# Side-chain changes in a minibinder directed at a nuclease

Target nuclease: MVKVAGIDLAGKEKNPTGICILGDKIELFTLYKNDDIIECISDASPQLVAIDAPLMEGEIRVRDVDMELKKYGAMPPTMKSMRELCLRGIDIVKKIPFPVIEVFPTASAKIMGFYEKDYKKMANLLGIKPKNEHEMDAYIAALTGRLYLKGKAIEIGKKEKVVIPLKSARIY

Starting minibinder: QMTEIERLEAEFDRLEDELIALYQRLDFVQDQGDSPATDAEIDRLWRQIVAVNNAKVAVERALREVKARNQ

Computed backbone of the complex, before any changes:
């Protein structure tokens, strides 16, 4: 079974980060420190890491891909807190030796047909037991990564890319 | 120099407060459901956020320049 990691990254270590290791089984973690996150991903040795964080270098800006995600409810990544998230995401990605894609779990859930505002309703539909919304989003990130490896998700955007499922990947 | 830094820092804070207000409005509109009216308002708010952010980036750039001159 192909192994994929999903990350719903918090901007700061004091806030919870969701991790999903998706392989023969589904493993969900809530972690805080960069070293713990990097160790968790490295120990899993996934073929792909799907991260929910804007991976942009340089100054924080609205990217072309952010405009495309607007219809799925994306917020422009211009707040001070998004700068912290972006810098943290880039730092983590540079410290792991696996291929990485950027994802947006809300778009993935909407396209796959199981989006609910209440993450617990999504968890019930999908038959999983996340401890919090961050683990839920990490699972959706990992699902998107798995679809990408199967040719059932595509990159959108021009310079900077985000991966979203194809409509043919709809499960509800 | 210190007066200029203080002015620029105050301008940055003011622009950041404006962005917070725009994001709060955007979140409210997005929660009202999909319609042509809400789509249009979302587009307008995105344009406003981009404009205010561009002004904030210009202030950040000016702050870096002033602080570098003090070295």
């Amino acid at each position: 079974m192909v192994k994929v990691a999903g990350i719903d990254l918090a901007g700061k270590e004091k806030n919870p980060t969701g991790i999903c290791i998706l392989g023969d089984k589904i493993e969900l973690f809530t972690l805080y420190k960069n070293d713990d996150i990097i160790e968790c991903i490295s120990d899993a040795s996934p073929q792909l890491v799907a991260i929910d964080a804007p991976l942009m270098e340089g100054e924080i800006r609205v990217r072309d891909v952010d405009m495309e995600l607007k219809k799925y409810g994306a917020m422009p990544p211009t707040m001070k807190s998004m700068r912290e998230l972006c810098l943290r995401g880039i730092d983590i990605v540079k410290k792991i030796p696996f291929p990485v894609i950027e994802v947006f779990p809300t778009a993935s859930a909407k396209i796959m047909g199981f989006y609910e505002k209440d993450y617990k309703k999504m968890a019930n539909l999908l038959g999983i037991k996340p401890k919090n919304e961050h683990e839920m989003d990490a699972y959706i990130a990992a699902l998107t990564g798995r679809l990408y490896l199967k040719g059932k998700a595509i990159e959108i955007g021009k310079k900077e890319k985000v991966v979203i499922p194809l409509k043919s990947a709809r499960i509800y | 120099q210190m007066t200029e830094i203080e002015r620029l820092e105050a301008e940055f804070d003011r622009l950041e407060d404006e962005l917070i207000a725009l994001y709060q409005r955007l979140d409210f509109v997005q929660d009202q459901g999909d319609s042509p009216a809400t789509d249009a308002e979302i587009d307008r708010l995105w344009r406003q956020i981009v404009a205010v952010n561009n002004a904030k980036v210009a202030v950040e750039r000016a702050l870096r320049e002033v602080k570098a001159r003090n070295q």

All structures and binding effects described here were predicted by computation rather than measured.

## The middle of helix 1

In round 1, the predicted consequence of Glu16→Ser + Tyr23→Val was weakened binding. Neither the starting design nor this variant could be placed reliably on the target, so contacts offered no explanation. The starting design remained the template for further changes.

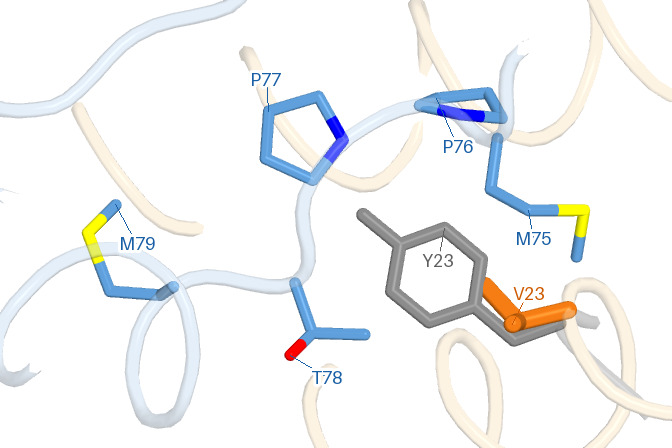
Tyr23→Val near the target's Met75 to Met79, with the old side chain gray, the new one orange and target residues blue. Here and below, any dashes link polar atoms that lie close in one sampled model; some don't hold up in repeat predictions, and the text doesn't count them.

Round 2 tested Phe12→Tyr + Ile20→Val + Tyr23→Trp: a far better predicted binder, and the new template. A well-defined pose emerged, with Trp23 lying against the target's Met75, Pro76 and Met79 and hydrogen-bonding to the Pro76 backbone. Val20 also met the target's Met79, while Tyr12 made no consistent contact. An indole, with its broad nonpolar face and NH donor, plausibly suited this loop, although no change was isolated.

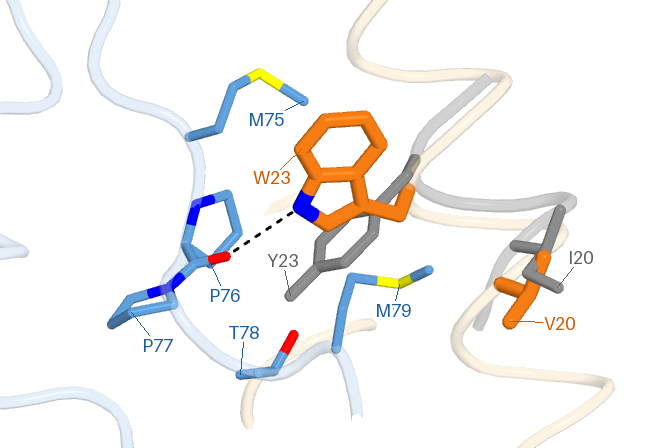
Tyr23→Trp and Ile20→Val beside the target's Met75, Pro76 and Met79.

## Polar and nonpolar positions on both helices

With Glu16→Asp + Val57→Thr + Glu60→His in round 3, affinity was expected to decrease sharply. In the template, Glu16 had rested against the target's Lys80 and hydrogen-bonded to its backbone. On helix 2, Val57 had touched the target's Glu59, and Glu60 had formed a salt bridge with its Arg83. The variant had no reliable pose, perhaps because acidic groups were shortened or removed opposite basic residues.

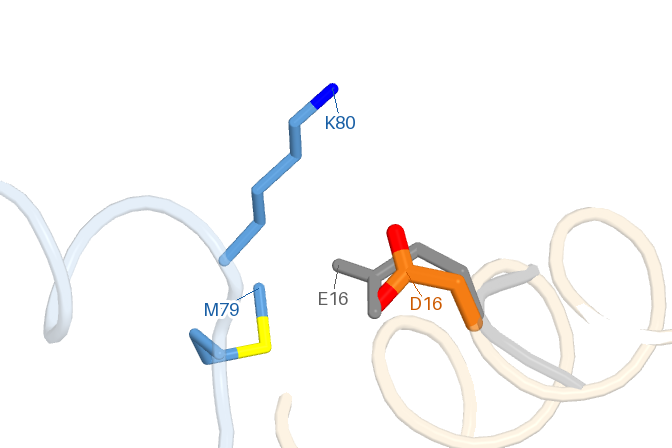
Glu16→Asp near the target's Met79 and Lys80, with the variant laid onto the template's pose.

The affinity of the round 4 variant, Asp43→Asn + Glu60→Asp + Arg61→Glu, was estimated to be far below the template's. The original helix 2 residues had formed salt bridges with the target's Lys70, Arg83 and Glu59, respectively. Neutralizing the first, shortening the second or reversing the charge of the third could each have left the placement uncertain.

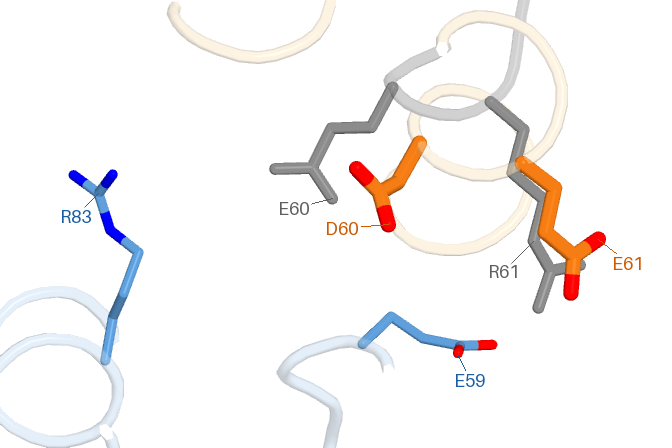
Glu60→Asp and Arg61→Glu opposite the target's Arg83 and Glu59.

Introduced into the template in round 5, Leu26→Met + Val57→Thr produced a large loss in modelled binding. Leu26, on helix 1, had leaned on the target's Met75 and Pro76, and Val57 on its Glu59. No dependable pose remained. Methionine's flexibility or threonine's polarity may have loosened these contacts.

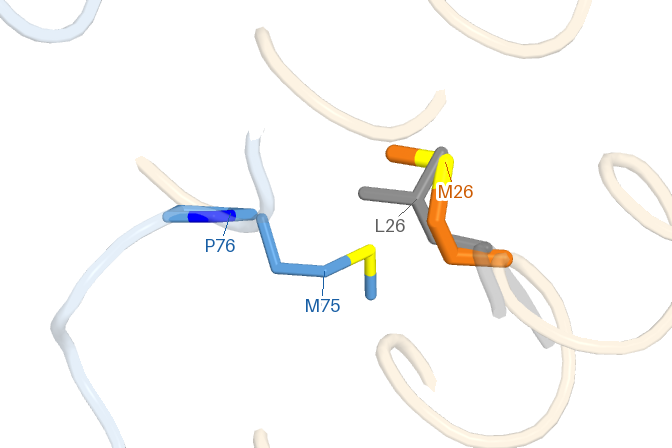
Leu26→Met near the target's Met75 and Pro76, with the variant laid onto the template's pose.

When Leu19→Phe + Val20→Ala + Leu26→Ala was engineered into the template in round 6, the target was predicted to find it a much looser partner. These helix 1 residues had covered the target's Thr78, Met79 and Met75/Pro76, respectively. The pose became uncertain, possibly because the alanines removed nonpolar surface or phenylalanine crowded the loop.

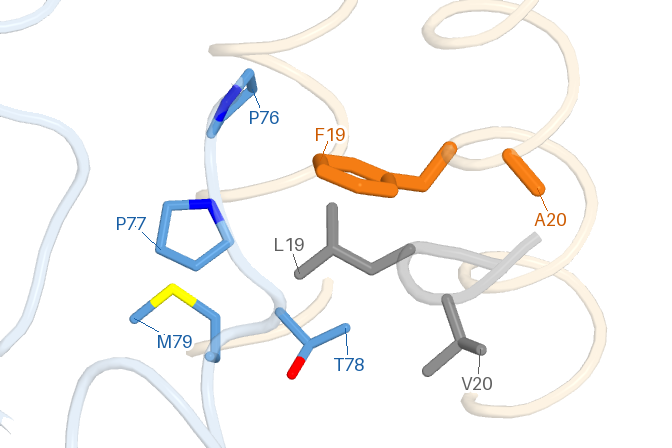
Leu19→Phe and Val20→Ala beside the target's Pro76 to Met79.

In round 7, the computed consequence of Glu16→Asp + Leu19→Asn + Arg64→Tyr was greatly weakened binding. Besides shortening the acid at the target's Lys80, the changes made the residue against its Thr78 polar and removed the helix 2 charge that paired with its Glu59. Any of these might have cost the variant its defined pose.

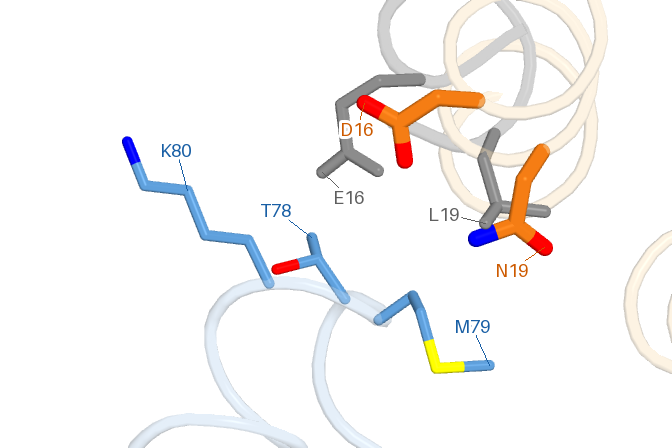
Glu16→Asp and Leu19→Asn near the target's Thr78, Met79 and Lys80.

Round 8 tried Asp34→Gln + Glu60→His: a far worse predicted binder, lacking a clear placement. Asp34, in the loop between the binder's helices, had made no lasting target contact. Suspicion therefore fell on position 60, where histidine could not supply a negative charge to the target's Arg83.

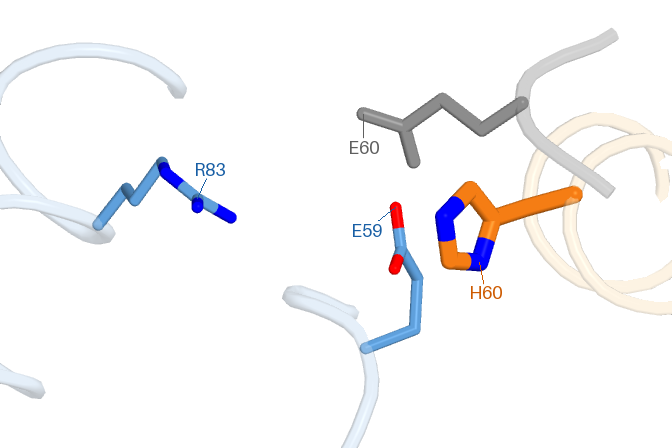
Glu60→His near the target's Glu59 and Arg83.

With Glu16→Asp alone in round 9, affinity was expected to fall steeply, and the pose was again unresolved. Aspartate kept the charge but was one methylene shorter, which may have compromised the contact with the target's Lys80 in this template. This change alone could have accounted for rounds 3 and 7.

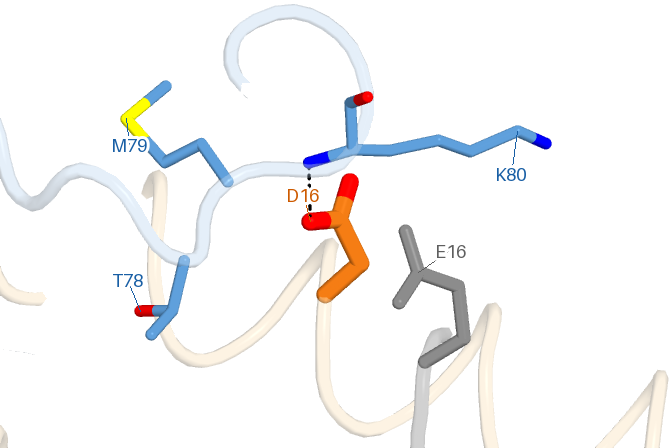
Glu16→Asp beside the target's Thr78, Met79 and Lys80.

The affinity of the round 10 variant, Trp23→Leu + Asn53→Ala + Arg64→His, was estimated to be lower than the template's, although a pose survived. Leu23 still touched the target's Met75, Pro76 and Met79 but could not make tryptophan's hydrogen bond. Ala53, on helix 2, stayed against the target's Thr78, while His64 gave up the salt bridge to its Glu59. The missing polar interactions were a likely cause. The round 2 design was retained.

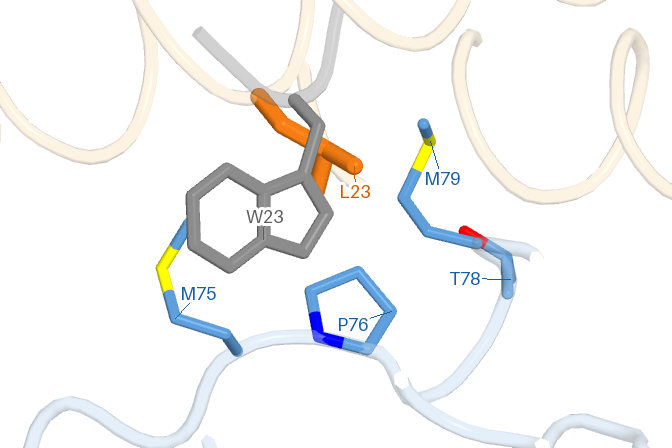
Trp23→Leu against the target's Met75, Pro76, Thr78 and Met79.

## The middle of helix 2 and the flanks of the interface

Introduced in round 11, Glu16→Asp + Val50→Met produced a large gain in predicted binding, and this variant became the template. Asp16 kept glutamate's contacts with the target's Lys80, and Met50, like valine, sat against its Val62. Elsewhere, Asp13 gained a salt bridge to the target's Lys80, and Leu19 reached its Met79. The Trp23 hydrogen bond moved from the target's Pro76 backbone to that of Gly73, while Leu26 left the target's Met75 and Pro76.

Since Glu16→Asp alone had fared badly, Met50 made the difference, perhaps by reseating the binder so that the shorter acid fitted. Val50→Met was not tested alone.

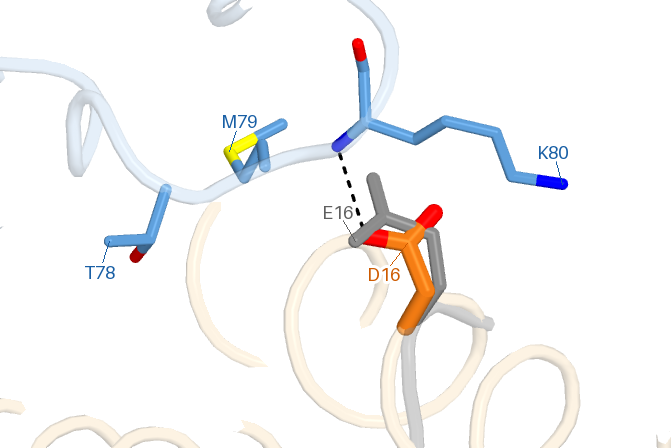
Glu16→Asp near the target's Thr78, Met79 and Lys80, with the old binder laid onto the new pose.

With Gln30→Ala engineered into the binder in round 12, the target was predicted to find it a tighter partner, and the change was carried forward. Gln30, late in helix 1, had contacted the target's Tyr72 and Gly73 and hydrogen-bonded to its Lys110; alanine only grazed this region. However, Leu26 now met the target's Gly73, and Asp27 and Asp31 formed salt bridges with its Lys117 and Lys110, respectively. Removing bulk apparently let the neighbors make contacts worth more than those surrendered.

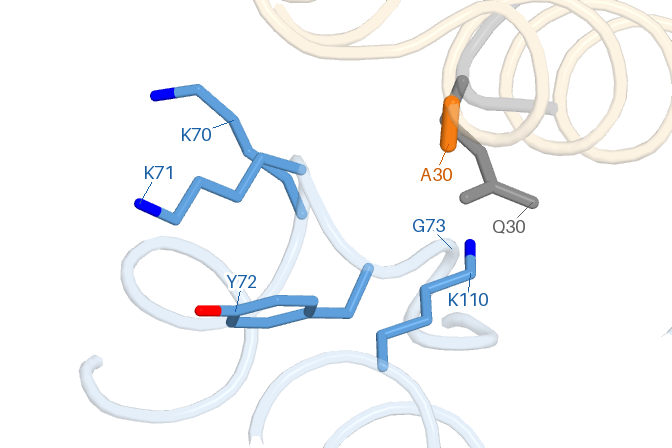
Gln30→Ala near the target's Lys71, Tyr72, Gly73 and Lys110.

In round 13, the modelled consequence of Asp13→Ser + Asp27→Glu + Met50→Ser was severely weakened binding, without a trustworthy pose. Ser13 lacked the charge that had paired with the target's Lys80, Glu27 lengthened the partner of its Lys117, and Ser50 offered little nonpolar surface to its Val62. These effects could not be separated.

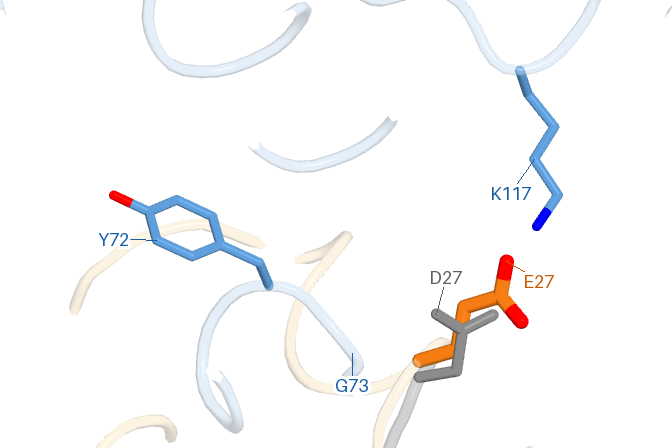
Asp27→Glu near the target's Tyr72, Gly73 and Lys117, with the variant laid onto the template's pose.

Round 14 isolated Glu60→His: a much worse predicted binder, with no settled placement. Replacing the partner of the target's Arg83 with a largely neutral ring was thus enough to undo the pose. Together with rounds 3 and 8, this suggested that the salt bridge anchored helix 2.

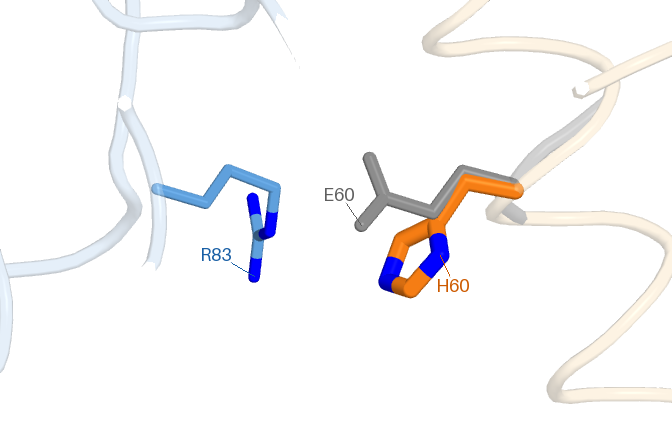
Glu60→His opposite the target's Arg83, with the variant laid onto the template's pose.

With Met50→Glu in round 15, affinity was expected to drop markedly, and no convincing pose was found. Valine and methionine had both made nonpolar contact with the target's Val62. Burying a carboxylate there would probably have cost hydration without providing a compensating partner.

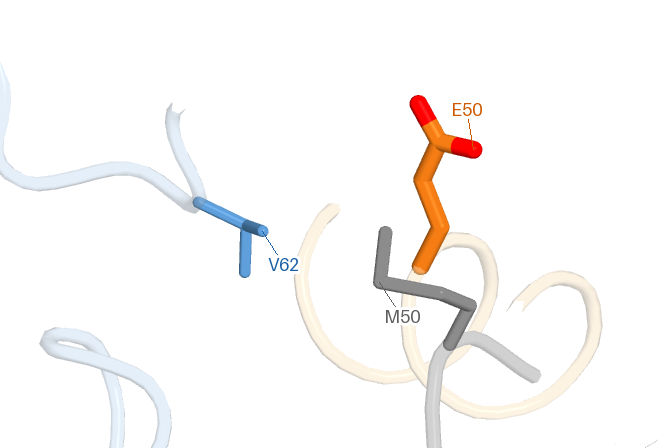
Met50→Glu beside the target's Val62.

The affinity of the round 16 variant, Asp16→Ser + Asn54→Pro, was estimated to be far lower than the template's. The binder adopted a different pose: Ser16 left the target's Lys80 and merely brushed its Glu59, while Pro54 met its Met67, although Asn54 had made no steady contact. Losing the acid, or distorting helix 2 with proline, could have caused the shift.

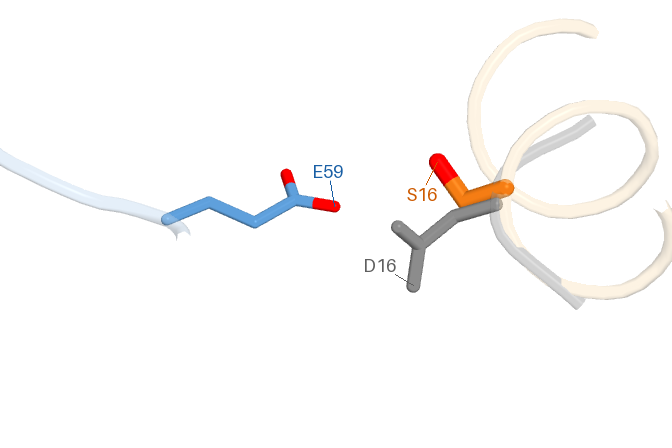
Asp16→Ser near the target's Glu59, with the old binder laid onto the new pose.

## What the predictions favored at this interface

The best design was that of round 12, carrying Phe12→Tyr + Glu16→Asp + Ile20→Val + Trp in place of Tyr23 + Gln30→Ala + Val50→Met. It had a confidently modelled interface and was predicted to bind far better than the starting design.

Final minibinder: QMTEIERLEAEYDRLDDELVALWQRLDFVADQGDSPATDAEIDRLWRQIMAVNNAKVAVERALREVKARNQ

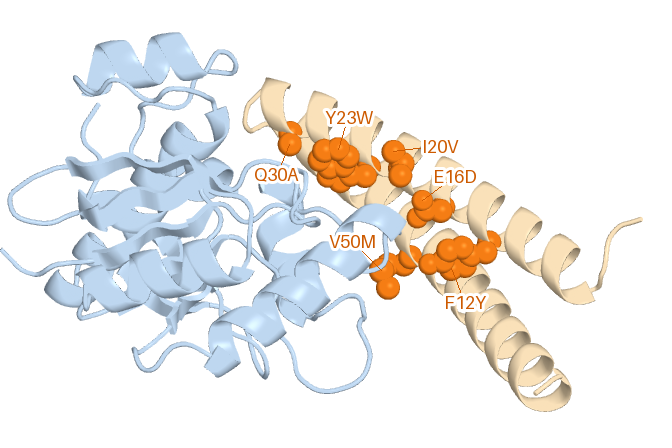
The final complex, with the target pale blue, the binder pale orange and side chains that differ from the start shown as orange spheres.

The predictions favored a nonpolar center. On helix 1, Trp23 covered the target's Met75, Pro76 and Met79 and hydrogen-bonded to the backbone of its Gly73 and Ala74, flanked by aliphatic Leu19, Val20 and Leu26. On helix 2, Met50 met the target's Val62. Ile42 and Trp46, never varied, lay along the target's helix around Lys70, and Asn53 and Lys56 hydrogen-bonded to its Thr78.

Around this center, the models favored complementary charges: Asp13 and Asp16 at the target's Lys80, Asp27 and Asp31 at its Lys117 and Lys110, Asp43 at its Lys70, Glu60 at its Arg83, and Arg64 at its Glu59. Position 30 did better with a small side chain.

The clearest things to avoid, by these predictions, were histidine in place of the acid at position 60, an acid at position 50, and aspartate at position 16 without Met50. Combinations that trimmed the nonpolar center, removed salt bridges or put proline into helix 2 were also disfavored.